# Shaping a minibinder against the copper chaperone PCu(A)C

The binder covers a patch of strands and adjoining loops on PCu(A)C, a copper chaperone from Methylocella tundrae. Acidic and basic side chains share this surface with a phenylalanine, a histidine and exposed backbone groups. The binder is a helical protein of 71 residues.

Target sequence: MQVGHNNAVMASRAERSNTQSGEASSPNELPSSLRPIATAALAWLAGSAPAPLHADPQSLTVTHAWTESRMEVPADAPLYMTITNAGDSDDQLLRVHCPVANFTEKRTIDQGEGAPASREIKSIPIAAHGTVVLTANTFHVMLLKTTQKLESGTRFTCSAAFKNAGKIDIEVSVEPRSNS

Starting binder sequence: EIKKLKSKEAALEWLDNNEDEDGILYGYAYEALENAKTAKQVEDHHEKLKEKDEELADAVYKILKEILAQQ

Backbone model:
């Protein structure tokens, strides 16, 4: 009879469907060193290393955000940045909103048969403890149909929406076109 | 279902709740609602969306045209 199984459902709720995350034990300071008081030493040893500042739950940062100057309007320009995820969970860049452009696209370069080809993608994955550097040859963002000039030496703000980290403001520097 | 959305905020909320399935298409719709400020921009965004999903494009277009008319 599945009724006694209902207790299993209760246990499952507390231990099954949610445990995959909860038990990871956002081990609070509750000295999960719990078991053996004297011997929680193992857990304690690991936990008492006092450089935990890097365990910040919102450890996703964006640096070196820049684009190339474009004096004509409308114009298309690449948007490059470095995204560092110091957290323990994977994340994804879902959208970039830049008021200076009509559209933005996230793209990658396919390495299939024949010549490499740029392809629009849904998101840019940012692995836990990883760094992704956007370049023309890898993941990158394109600003399309700008609505104002992008003059060298100026800056503008974009908003980047990440699946887990949420929205992060990005200051983008406009740099001279590196036309060598 | 998207055709029943009558306001910018309702449409944005719907797109946020469904983005994981259609991030590319819904990303364009999101940008149209946030970024299109002029009649030309509204037309440009409509053309881009229409090639991918006409129902979504028309729903977004209607919202944006109403916003423009209130300016």

All structures and binding changes here are computed, and none has been confirmed by measurement. Each trial makes substitutions in the template, the best binder so far, and is judged against it.

## Trial 1: Y28K

Could Y28K give the binder a tighter hold on the target? Yes, the predicted hold is much tighter.

In helix 2, Y28 lies against the target's F103, E105 and E120 and hydrogen-bonds to the glutamates. Lysine instead forms salt bridges with E105 and E120, and matching their negative charge plausibly explains the gain. Elsewhere, binder D20 loses its hydrogen bond to the target's K122 backbone, and binder E31 stops packing against T104. Y28K enters the template.

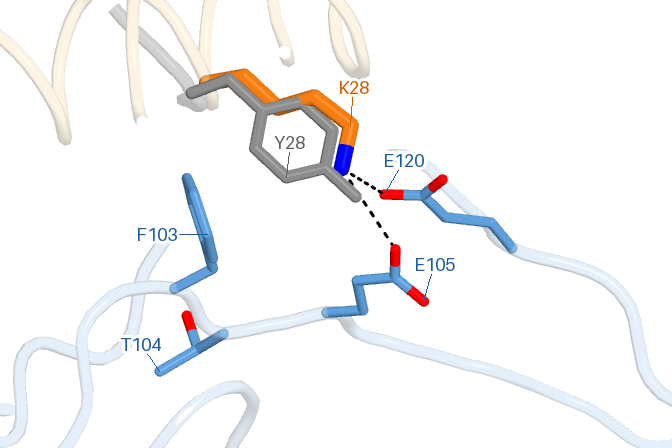
Y28K beside target F103, T104, E105 and E120, with the old side chain gray, the new one orange and target residues blue. Dashes in these pictures mark polar contacts in a single prediction; some don't hold up in repeat predictions, and the text doesn't count them.

## Trial 2: D16E+G23P+E31D

Is the D16E+G23P+E31D version a better binder than the template? Yes, it is predicted to be better.

In helix 1, the longer E16 trades a salt bridge with the target's R95 for one with K167. Early in helix 2, proline rests against target K122, which glycine only grazed, and may also stiffen the backbone. D31 keeps a hydrogen bond to the target's T104 backbone but gives up T104's side chain and F103. Binder Y30 now leans on target H97, while binder N35 stops packing there and bonds to the A101 backbone. The substitutions share the credit and are all carried forward.

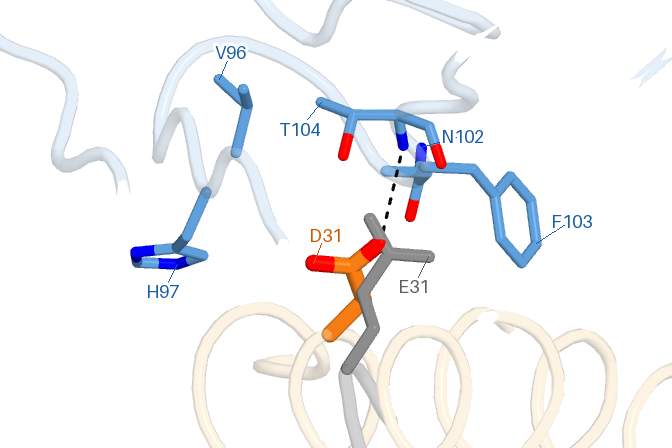
E31D with target H97, N102, F103 and T104.

## Trial 3: K48R

If K48R were made, would you expect a stronger or weaker binder? Much weaker, by prediction.

Both side chains reach from helix 3 to the target's F103, but with arginine the whole binder shifts. Its E16 loses the salt bridge to K167, Y30 leaves H97, and D31 loses the T104 backbone. The bulkier guanidinium group may not fit the original arrangement, even though the charge is the same. K48 stays.

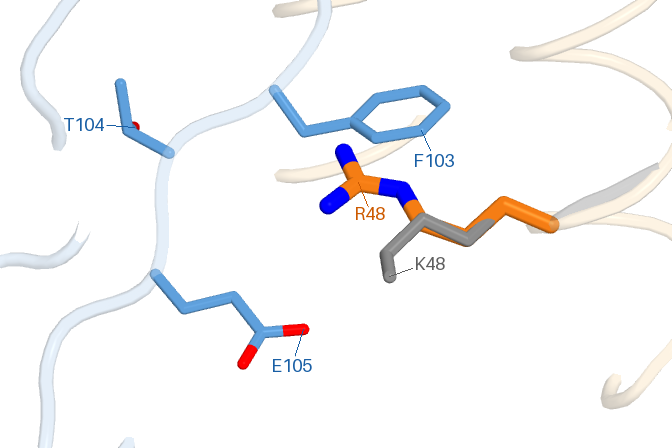
K48R with target F103, T104 and E105.

## Trial 4: P23K

What does P23K do to the interaction with the target? It greatly loosens the predicted interaction.

P23 rests against the target's K122, whereas the lysine variant cannot be placed reliably, so its contacts are unknown. Losing the compact ring and putting a positive charge near K122 could both contribute. The template keeps proline.

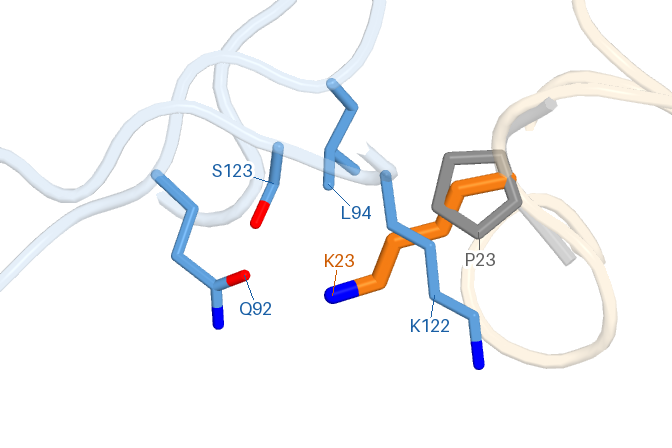
P23K with target Q92, L94, K122 and S123.

## Trial 5: E19D+D20T+Q41E

In the model, does E19D+D20T+Q41E tighten or loosen the complex? It loosens the modelled complex considerably.

In helix 1, the shorter D19 keeps the salt bridge to the target's R95 but no longer packs against it. T20 still touches target L94 and K163 but lacks the charge to pair with K163. Position 41 in helix 3 only skims target N102 and T147, before and after. These modest changes do not clearly explain so large a drop, and the set is discarded.

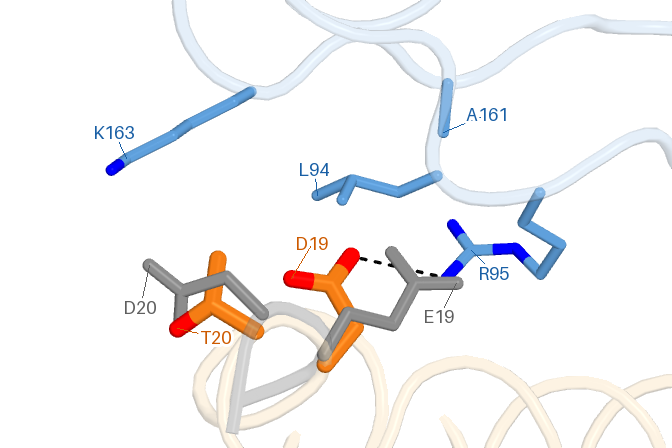
E19D+D20T with target L94, R95, A161 and K163.

## Trial 6: E16L+P23A+I24V

Could E16L+P23A+I24V tighten the binder's hold? No, the predicted hold is far looser.

No dependable binding arrangement emerges. Leucine cannot reproduce E16's salt bridge with the target's K167. Alanine and valine offer less surface where P23 meets target K122 and I24 nestles against E120, I121 and K122. Any of these could matter, and none is kept.

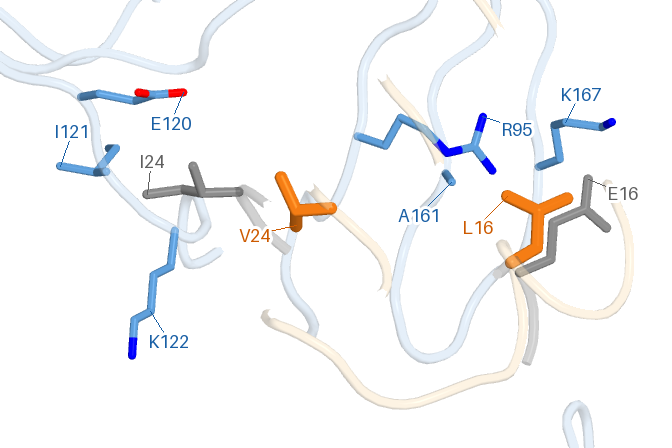
I24V+E16L with target R95, E120, I121, K122, A161 and K167.

## Trial 7: E34Q

Does E34Q make a better binder than the template? No, the two are predicted to be on par.

Glutamate and glutamine both lie against the target's H97 from helix 2. Their shapes are similar, which suggests that this contact has little need of a negative charge. The template retains E34.

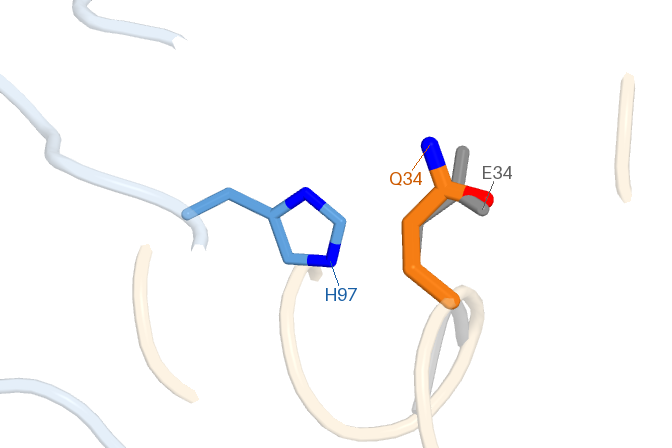
E34Q beside target H97.

## Trial 8: K28Y

With K28Y, would you call the binder stronger or weaker? Stronger, according to the prediction.

Tyrosine replaces the salt bridges to the target's E105 and E120 with hydrogen bonds, and packs against these residues and F103. Binder Q41 also gains a hydrogen bond to target N102.

This reverses the first trial, yet both directions come out ahead. The binder has acquired D16E+G23P+E31D in between, so the preference here may depend on its surroundings, although the contacts do not show how. Y28 returns to the template.

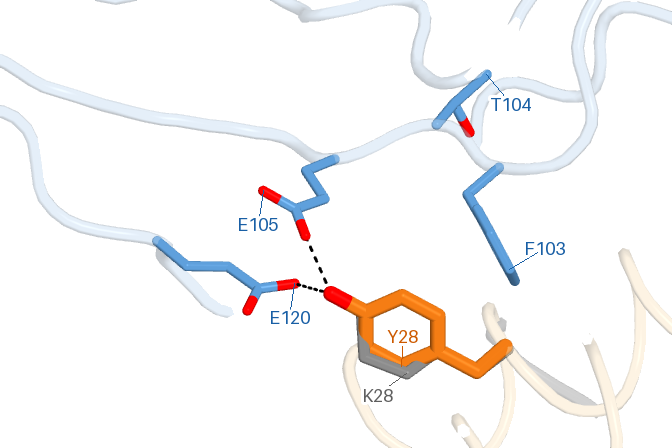
K28Y with target F103, T104, E105 and E120.

## Trial 9: E19Y+I24Y+D31H

How does E19Y+I24Y+D31H affect the interaction? The predicted interaction becomes much looser.

The model finds no convincing placement for this variant. Rings replace the acid paired with the target's R95, the isoleucine fitted against E120, I121 and K122, and the aspartate bonded to the T104 backbone. Crowding and lost charge are plausible causes, but their effects cannot be separated. The template stands.

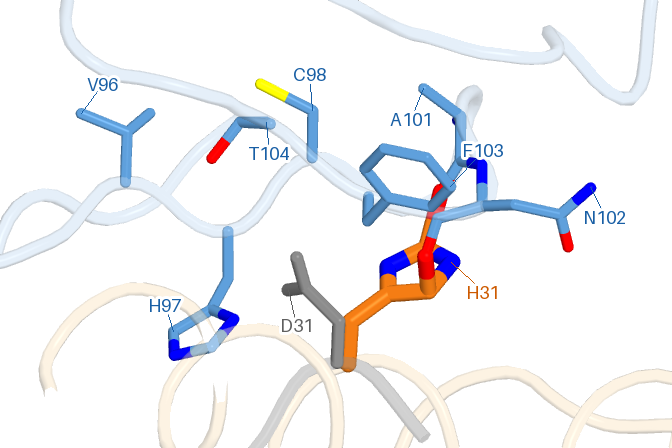
D31H with target H97, A101, N102, F103 and T104.

## Trial 10: D44E

Does D44E tighten or loosen the modelled complex? Neither; it is essentially unchanged.

In helix 3, D44 just brushes the target's F103. Glutamate extends to N102 and K145 as well, but only faintly and without a salt bridge. Such glancing contact seems to add little, and D44 remains.

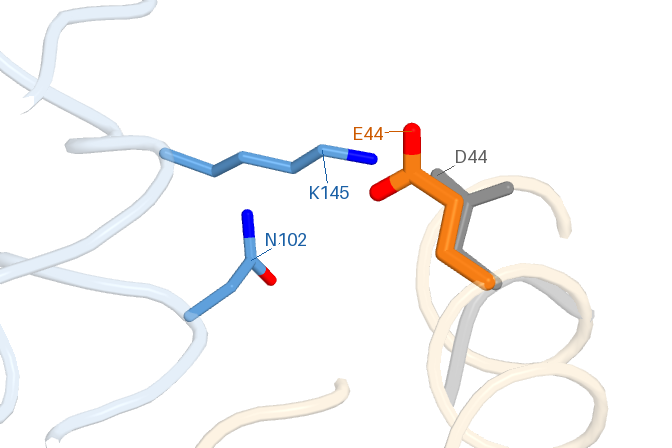
D44E near target N102 and K145.

## Trial 11: Y28F+E34P+N35Q

Could Y28F+E34P+N35Q give a firmer hold on the target? No, a much looser one is predicted.

The variant's position on the target is uncertain. Phenylalanine lacks the hydroxyl that Y28 offers to target E105 and E120. Proline replaces the glutamate against target H97 and could kink helix 2. Glutamine lengthens N35, whose amide bonds to H97 and the backbone of A101 and N102. No single cause stands out, and the set is dropped.

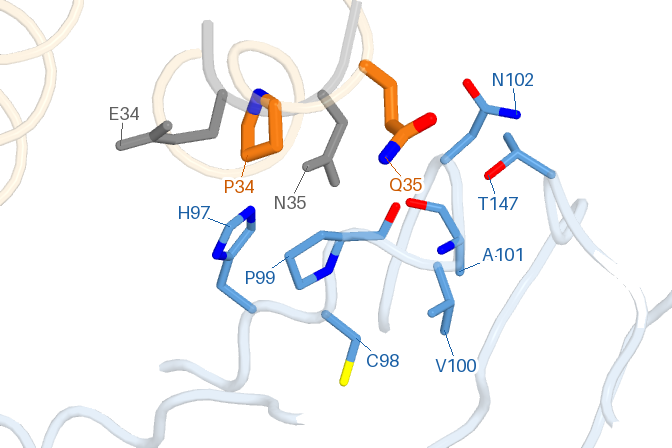
N35Q+E34P with target H97, P99, A101 and N102.

## Trial 12: I2F+N17K+D20A

Is I2F+N17K+D20A an improvement on the template? No, their predicted binding is comparable.

Position 2, near the binder's start, and position 17 in helix 1 make no lasting target contact in either version. Alanine gives up D20's salt bridge and packing with the target's K163, and only grazes L94 and K163. That bridge therefore looks dispensable, unless the other substitutions compensate, and its loss alone is unlikely to explain trial 5. The template is unchanged.

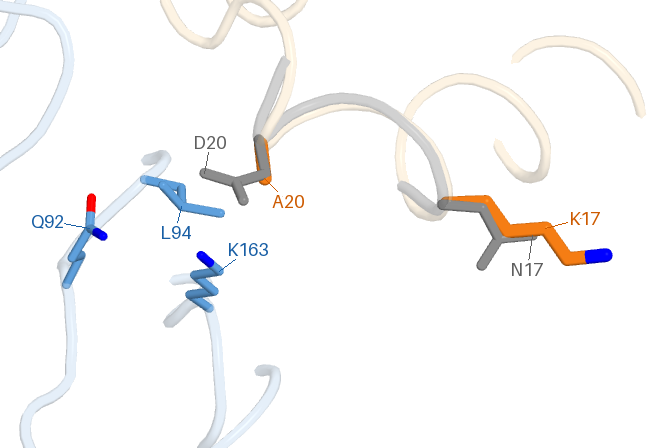
D20A+N17K with target Q92, L94 and K163.

## Trial 13: Y28R+D31E+H45I

If Y28R+D31E+H45I were made, would the binder be stronger or weaker? It is expected to be far weaker.

The prediction yields no trustworthy complex. Arginine replaces the tyrosine facing target F103, E105 and E120, and glutamate lengthens the residue bonded to the T104 backbone. In helix 3, H45 lies against target N102 and F103 and makes a hydrogen bond to N102 that isoleucine's side chain cannot. Earlier templates accommodated E31 and a positive charge at 28, so H45I is a suspect, as is arginine's bulk. None is adopted.

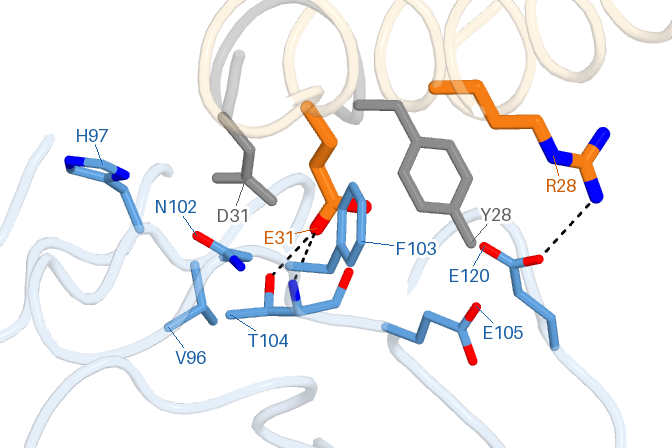
Y28R+D31E with target H97, F103, T104, E105 and E120.

## Trial 14: D20E

What does D20E do to the interaction? Nothing notable; the predicted interaction holds.

Glutamate preserves aspartate's packing and salt bridge with the target's K163. The flexible lysine can probably accommodate either length. D20 stays.

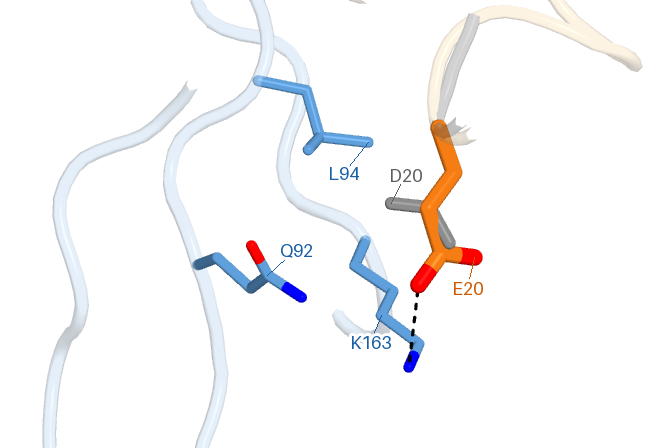
D20E with target Q92, L94 and K163.

## Trial 15: P23E+Y28F+E34L

In the model, does P23E+Y28F+E34L tighten or loosen the complex? It loosens the modelled complex sharply.

Glutamate might complement the target's K122, yet the variant settles into no reliable position. It lacks the proline ring against K122 and the tyrosine hydroxyl near E105 and E120, and it puts a hydrophobic leucine where E34 meets target H97. Both variants containing Y28F fare badly, but both also alter position 34, so the hydroxyl's role remains unproven. The set is rejected.

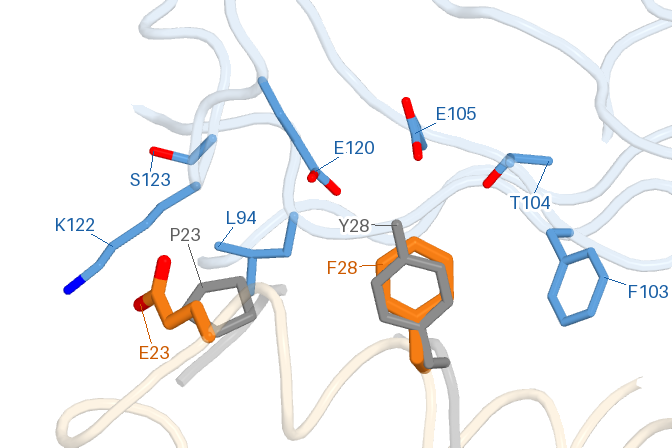
Y28F+P23E with target F103, E105, E120 and K122.

## Trial 16: I24E+Y30R+K52N

Could I24E+Y30R+K52N strengthen the binder's grip? No, the predicted grip is far looser.

Here the binder cannot be located on the target with confidence. I24E puts an acid near the target's E120. Y30R replaces a ring that lies against target R95 and H97, and hydrogen-bonds to R95, with a positive charge. Repulsion at either place is plausible, whereas K52 in helix 3 scarcely reaches E120. The template is retained.

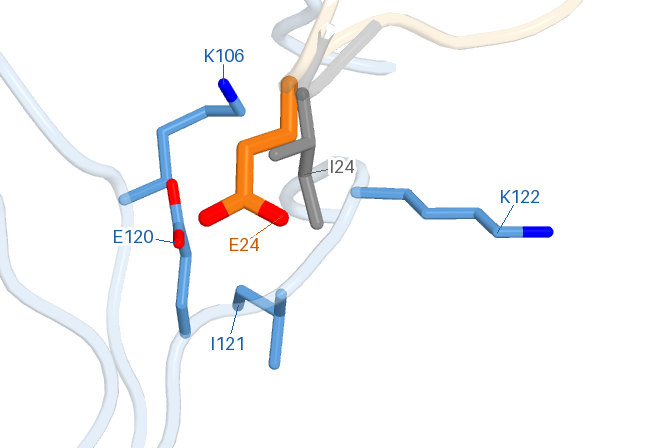
I24E with target K106, E120, I121 and K122.

## What the target favors

The best design comes from trial 8. It differs from the start by D16E+G23P+E31D and is predicted to bind far better, with a confidently modelled interface.

Final binder sequence: EIKKLKSKEAALEWLENNEDEDPILYGYAYDALENAKTAKQVEDHHEKLKEKDEELADAVYKILKEILAQQ

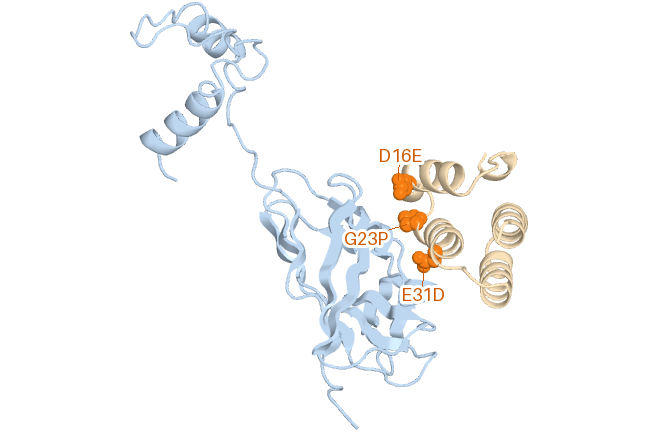
The final complex, with the target pale blue, the binder pale orange and side chains that differ from the start as orange spheres.

The predictions favor acids on helix 1 facing the target's basic residues, with E16 toward K167 and E19 toward R95. Binder position 20 appears more forgiving.

Helix 2 carries most of the interface. The favored design sets compact, nonpolar P23 and I24 against the target's E120 to K122 stretch, Y28 against F103, E105 and E120, and Y30 against R95 and H97. Lysine at 28 is preferred only in the starting background. Short, polar D31 and N35 bond to the target's backbone, while position 34 accepts glutamate or glutamine. On helix 3, Q41, H45 and K48 cover target N102 and F103, and position 44 takes either acid.

The clearest things to avoid are arginine at 48 and lysine at 23, each predicted to weaken binding greatly on its own. Replacing I24, Y30, N35 or H45, or removing Y28's hydroxyl, also looks risky, though that evidence comes only from combined substitutions.